The target is the selenium-dependent hydroxylase accessory protein YqeC from Bacillota, or one domain of it: MELRELLEIGPGLTALIGGGGKTTLMYHLASELRQQGTVLVCTTTKIWPPAHLRVCTEEGTLREELRRRGIACTGTPTEQGKLTAPAIDNWETMADFVLVEADGSAGRPFKAHTDWEPVLPEERQATVLVMGADGFGKPISRMAHRPELYARLAGATEDQEVTPELAARVVRLEGLHDRVFLNQVDRAEEWPLARRLAAVLDCPVTAGTLREGRWQRLK

The starting design is a 64-residue minibinder: KYKYTPDEEQAVKFAKDIDKEFKENDDVDDDQIRMFFESFKKEFPDVYEEYRKENGPTALEKLQ

The site combines a target helix bearing Thr23, Thr24 and Tyr27 with a loop running through Trp48, Pro50 and His52, flanked by Lys82, Glu101 and Ala106. The binder meets it with two helices and their connecting loop. All structures and outcomes here are computed from models of the complex, not measured.

## Variant 1: position 43

The mutation is glutamate 43 to arginine, in the binder's second helix, where Glu43 rests against target His52. The predicted effect is that binding gets neither stronger nor weaker, so the starting design remains the parent. Arg43 keeps that contact and hydrogen bonds to the target's Ala51 backbone, but repulsion from target Arg69 may cancel the benefit.

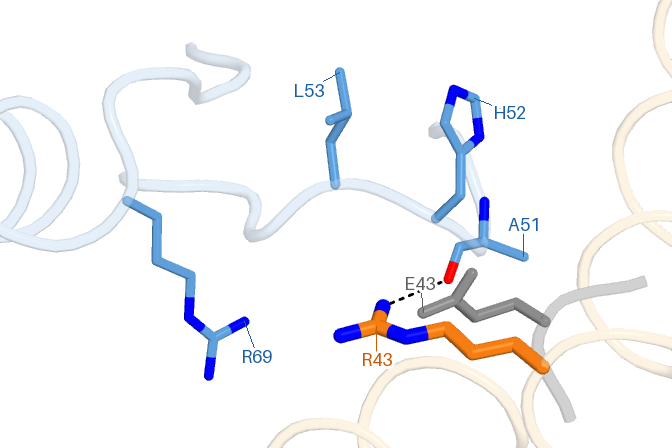
Glutamate 43 (gray) to arginine (orange), with target Ala51, His52, Leu53 and Arg69 in blue. Here and below, any dashes link polar atoms that lie close in one sampled model; the text goes by what most predictions agree on, which may be fewer bonds.

## Variant 2: position 10

In the first helix, Gln10 hydrogen bonds to the backbone of target Leu53. Changing glutamine 10 to phenylalanine is predicted to hurt binding and is dropped. The complex cannot be modelled reliably, though the ring's inability to form that bond is a plausible cause.

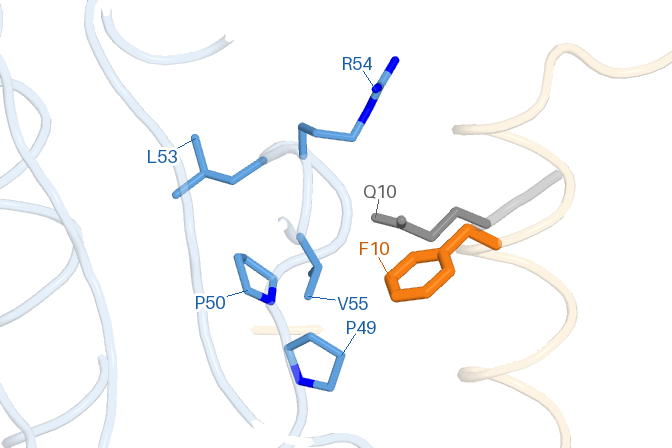
Glutamine 10 to phenylalanine, with target Leu53, Arg54 and Val55.

## Variant 3: position 10

Glutamine 10 to tyrosine replaces the same partner of target Leu53 with a ring bearing a hydroxyl. Introducing it lowers the predicted affinity, and Gln10 stays. The binder's placement is again uncertain; a hydroxyl on a bulky ring apparently cannot stand in for a flexible amide.

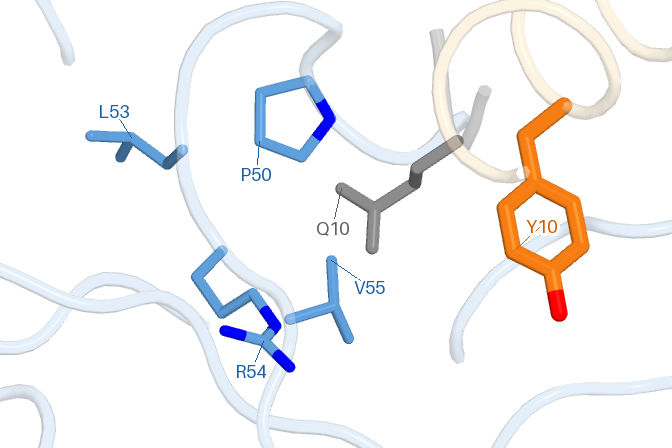
Glutamine 10 to tyrosine, with target Pro50, Leu53, Arg54 and Val55.

## Variant 4: position 27

Asp27, in the binder's connecting loop, only grazes target Ala106. Swapped into the parent, aspartate 27 to methionine does not alter computed binding and is not kept. Met27 lies more fully against Ala106, but this small nonpolar contact seems to add little.

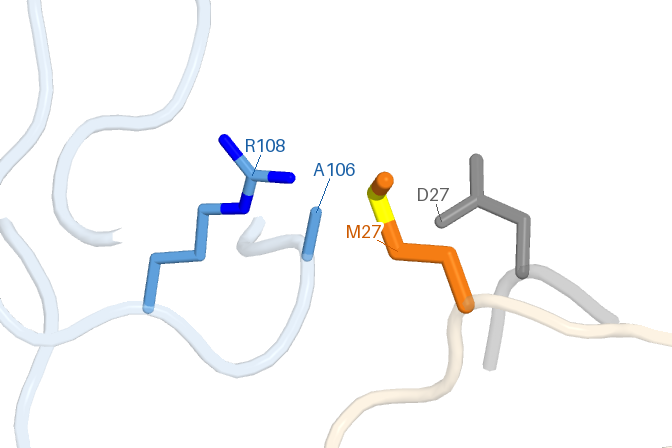
Aspartate 27 to methionine, with target Ala106 and Arg108.

## Variant 5: position 39

Ser39, in the second helix, touches target His52 and hydrogen bonds to the Ala51 backbone. Serine 39 to alanine greatly improves predicted binding, and this variant becomes the parent. Ala39 keeps the His52 contact, while the hydrogen bond disappears and binder Glu43 leaves His52. The spot probably suits a nonpolar methyl group better than serine's polar side chain.

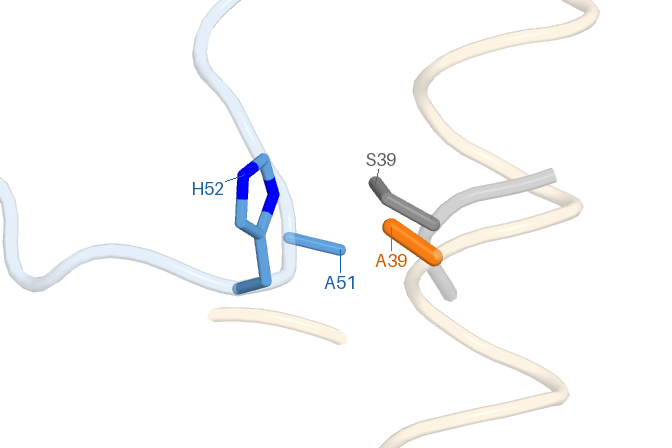
Serine 39 to alanine, with target Ala51 and His52.

## Variant 6: position 32

Gln32, in the second helix, nestles among target Thr23, Ile47 and Trp48, hydrogen bonding to Glu101 and the Trp48 backbone. Against the parent, glutamine 32 to isoleucine is modelled as far weaker and is discarded. No dependable arrangement emerges, but isoleucine can supply neither hydrogen bond, which likely matters.

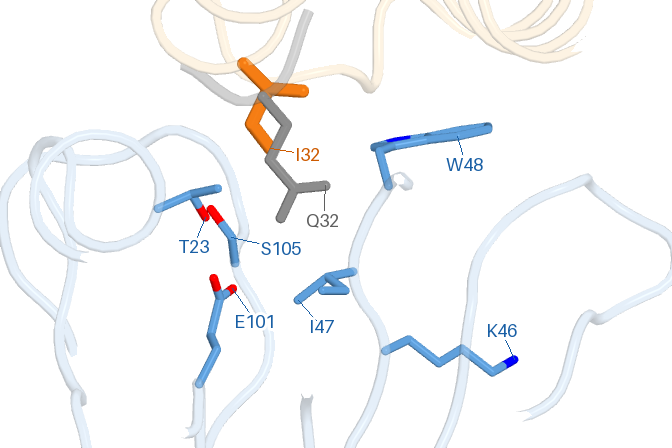
Glutamine 32 to isoleucine, with target Thr23, Ile47, Trp48 and Glu101.

## Variant 7: position 17

In the parent's first helix, Asp17 touches target Gly81. The expected effect of aspartate 17 to asparagine is essentially unchanged binding, so Asp17 stays. Asn17 makes the same contact, suggesting that the negative charge is dispensable.

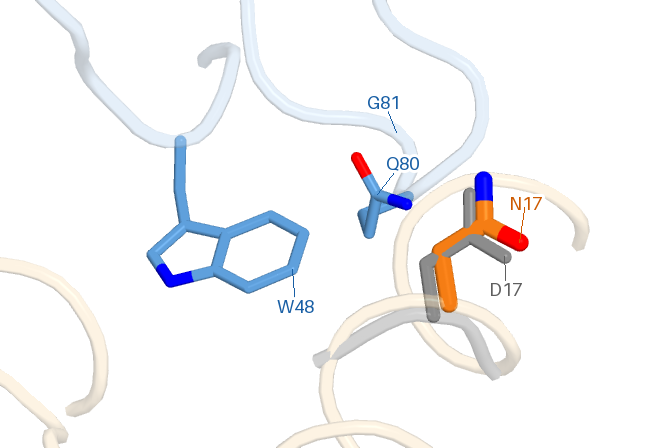
Aspartate 17 to asparagine, with target Trp48, Gln80 and Gly81.

## Variant 8: position 21

Glu21, also in the first helix, lies against target Trp48. The glutamate 21 to isoleucine mutation badly hurts predicted binding and is dropped. The modelled complex is too uncertain to read contacts from; a shorter side chain that branches near the backbone may fit poorly along the tryptophan.

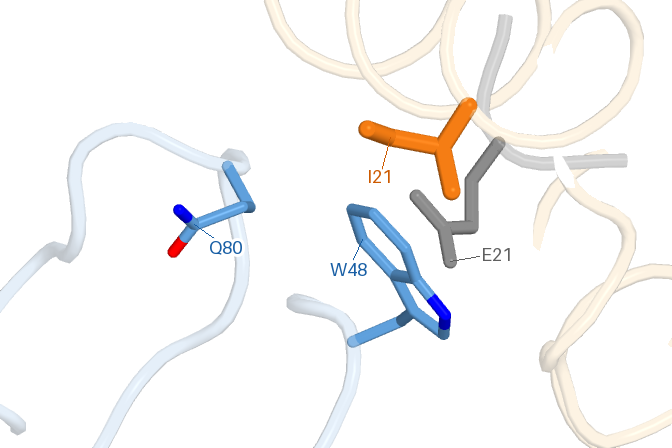
Glutamate 21 to isoleucine, with target Trp48 and Gln80.

## Variant 9: position 29

In the connecting loop, Asp29 touches and hydrogen bonds to target Ser105. Introducing aspartate 29 to glutamate keeps the computed affinity about level, and the parent stands. The longer Glu29 instead hydrogen bonds to target Trp48 and forms a salt bridge with Lys82, apparently an even trade of polar contacts.

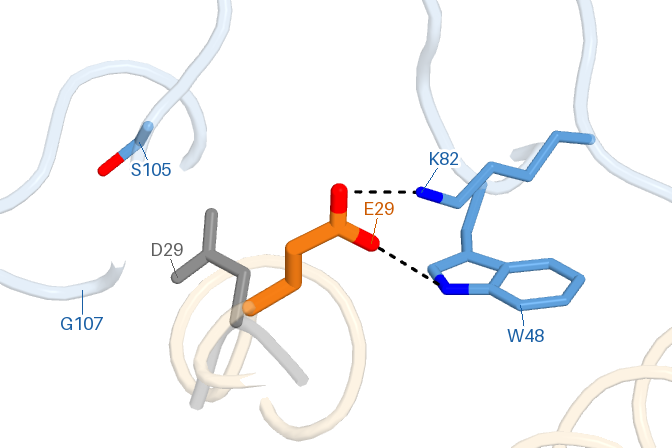
Aspartate 29 to glutamate, with target Trp48, Lys82 and Ser105.

## Variant 10: position 32

Glutamine 32 to alanine shortens the side chain that touches target Thr23 and Ile47 and links Glu101 to the Trp48 backbone. In the parent, it severely impairs predicted binding and is not kept. Ala32 reaches only Thr23, and binder Asp31 and Gln10 lose hydrogen bonds to target Thr24 and Val55, respectively. Together with the isoleucine result, this suggests that the amide anchors the wider interface.

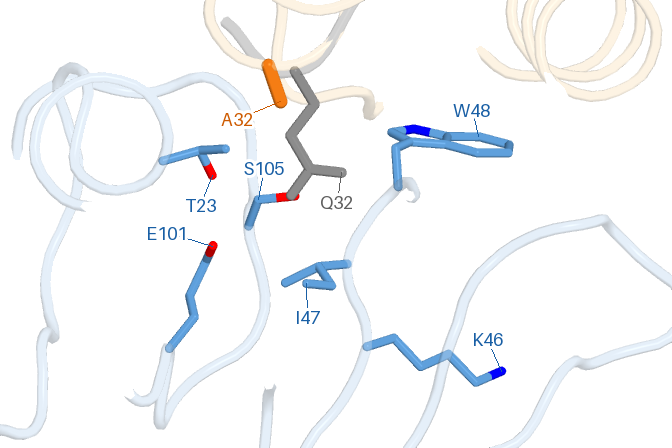
Glutamine 32 to alanine, with target Thr23, Ile47, Trp48 and Glu101.

## Variant 11: position 21

Glutamate 21 to tyrosine puts a ring where Glu21 meets target Trp48. It hardly moves modelled binding, so Glu21 stays. Tyr21 holds on to Trp48 and also reaches target Gln80. Given the isoleucine result here, reach and shape probably matter more than charge.

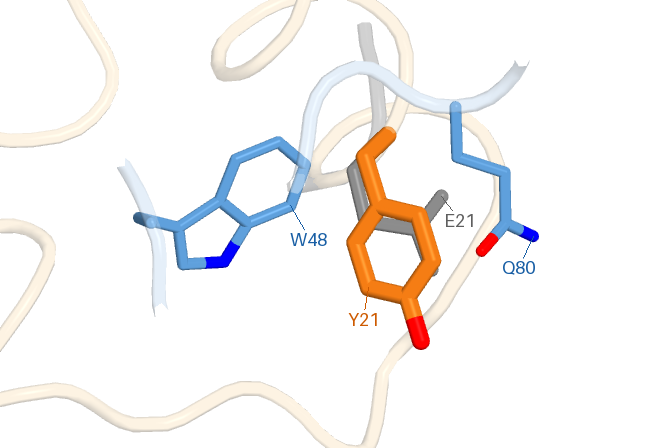
Glutamate 21 to tyrosine, with target Trp48 and Gln80.

## Variant 12: position 39

Binder Ala39 sits against target His52. Compared with the parent, alanine 39 to threonine is predicted to be equivalent, and alanine is retained. Thr39 touches both Ala51 and His52 of the target. A hydroxyl is evidently tolerated, so serine's shortcoming may be that it lacks the methyl group both alternatives offer.

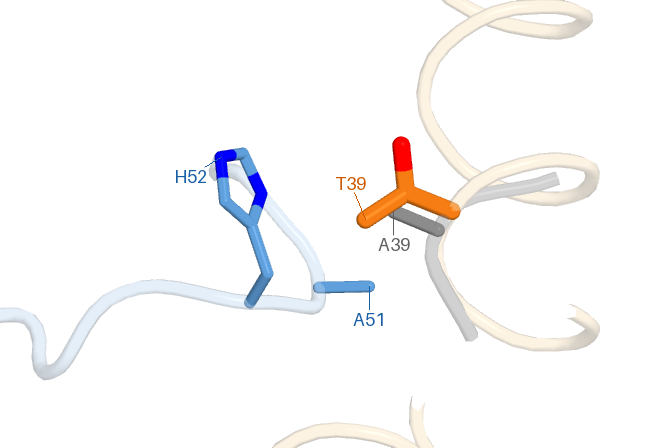
Alanine 39 to threonine, with target Ala51 and His52.

## Variant 13: position 10

In the current parent, Gln10 touches target Val55 and hydrogen bonds to the backbone at Leu53 and Val55. Glutamine 10 to valine is predicted to make binding much weaker, and it is dropped. Val10 makes no lasting contact, and binder Asp7, Phe14 and Asp17 part from target Arg69, Val55 and Gly81, respectively. Despite new contacts elsewhere, the first helix seems to loosen without the amide.

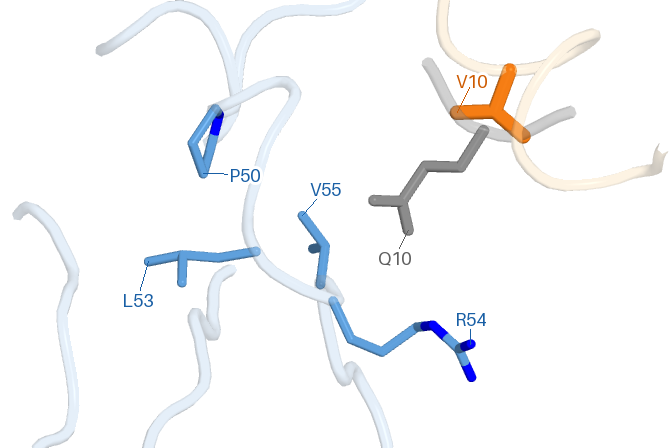
Glutamine 10 to valine, with target Leu53, Arg54 and Val55.

## Variant 14: position 36

Phe36, in the second helix, covers target Pro50 and Ala51. Changing phenylalanine 36 to tyrosine sharply hurts computed binding, so Phe36 stays. Tyr36 additionally touches target Pro49, but binder Gln10 loses its hydrogen bonds to the target backbone and Asp7 its salt bridge to target Arg69. Making room for the hydroxyl may displace the first helix.

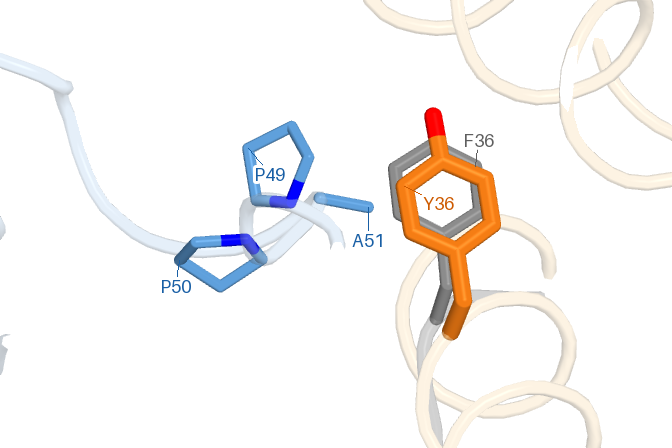
Phenylalanine 36 to tyrosine, with target Pro49, Pro50 and Ala51.

## Variant 15: position 35

Met35, in the second helix, leans on target Thr23, Thr24 and Tyr27. Introducing methionine 35 to valine raises the predicted affinity, giving a new parent. Val35 keeps the same partners, while binder Asp31 gains contact with target Thr23 and a hydrogen bond to the Lys22 backbone. The compact side chain may let this end of the helix settle closer.

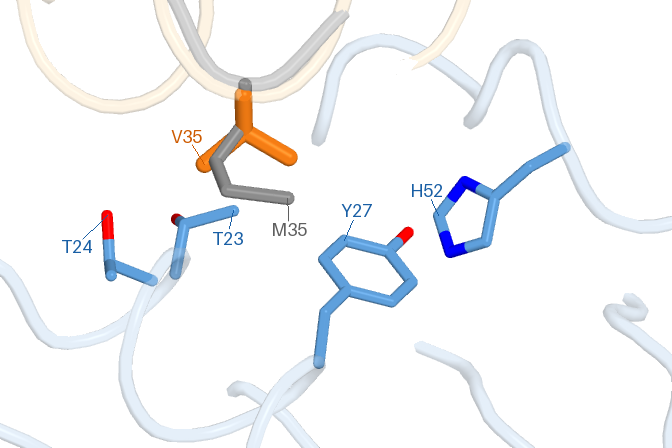
Methionine 35 to valine, with target Thr23, Thr24 and Tyr27.

## Variant 16: position 44

Phe44, in the loop after the second helix, just brushes target Ala51. Placed in the parent, phenylalanine 44 to tryptophan leaves modelled binding about the same and is not kept. The larger ring meets Ala51 more fully, but the contact is probably too peripheral to matter.

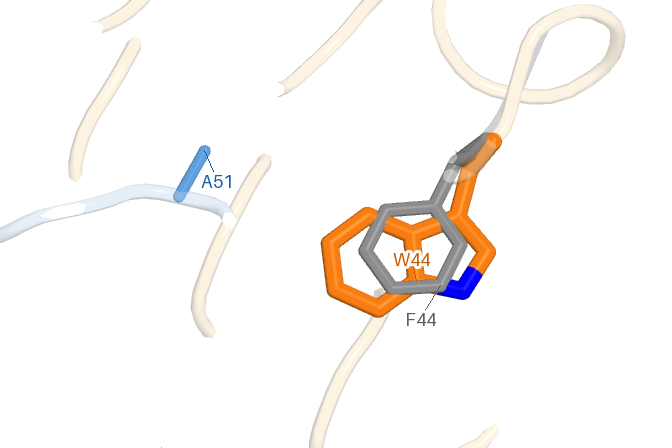
Phenylalanine 44 to tryptophan, with target Ala51.

## Variant 17: position 14

Phe14, in the first helix, rests on target Pro49 and Val55. Phenylalanine 14 to threonine improves predicted binding and is carried forward. Thr14 meets target Trp48 instead; binder Glu21 gains a salt bridge to target Lys82, and binder Gln32 a hydrogen bond to the target's Lys46 backbone. Binder Gln10, Asp17 and Asp29 lose their links to target Leu53, Gly81 and Ser105, respectively. The smaller residue may allow a fit around Trp48 that outweighs these losses.

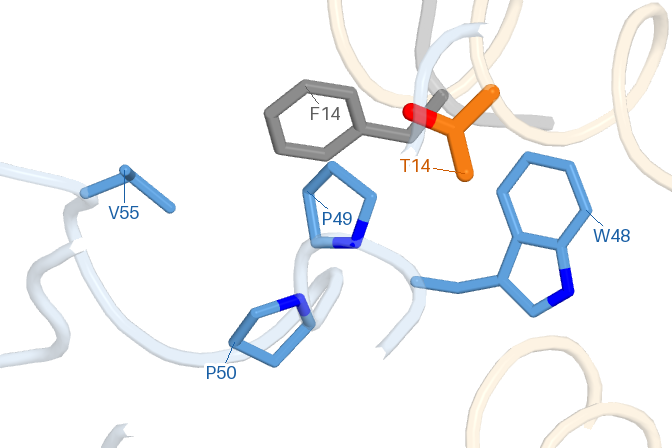
Phenylalanine 14 to threonine, with target Trp48, Pro49, Pro50 and Val55.

## What the target favors

The best design combines serine 39 to alanine, methionine 35 to valine and phenylalanine 14 to threonine, and is predicted to bind far better than the start.

Its sequence is: KYKYTPDEEQAVKTAKDIDKEFKENDDVDDDQIRVFFEAFKKEFPDVYEEYRKENGPTALEKLQ

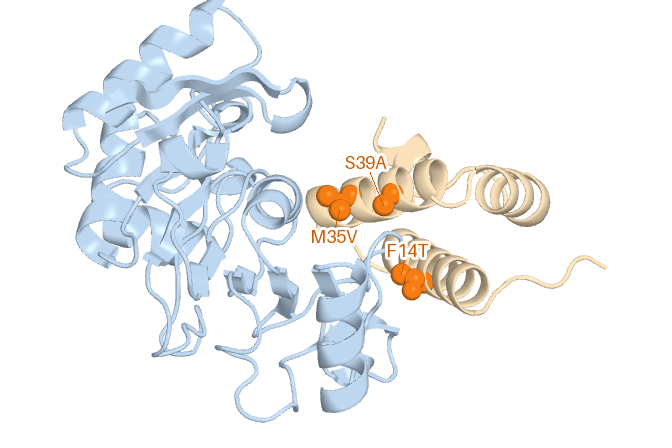
The final complex, with the target pale blue, the binder pale orange and side chains that differ from the start as orange spheres.

On the binder's second helix, the predictions favor a polar anchor followed by snug nonpolar contacts. Gln32 hydrogen bonds to target Glu101 and the backbone of Lys46 and Trp48. Binder Asp31, never varied, bonds to the target backbone from Lys22 to Thr24. Position 35 prefers compact valine to methionine, position 36 phenylalanine to tyrosine, and position 39 a small residue with a methyl group, alanine or threonine.

On the first helix, Thr14, Asp17, Ile18 and Glu21 gather around target Trp48. The predictions favor threonine over phenylalanine at 14 and a far-reaching side chain, glutamate or tyrosine, at 21. Glutamine outranks every replacement tried at 10, although it shows no steady contact in the final complex.

The predictions argue against nonpolar replacements for Gln32, isoleucine at 21, aromatic residues or valine at 10, and an added hydroxyl at 36. Extra contacts at positions 27, 43 and 44 bring no computed gain in binding, whereas each retained mutation makes a side chain within the interface smaller.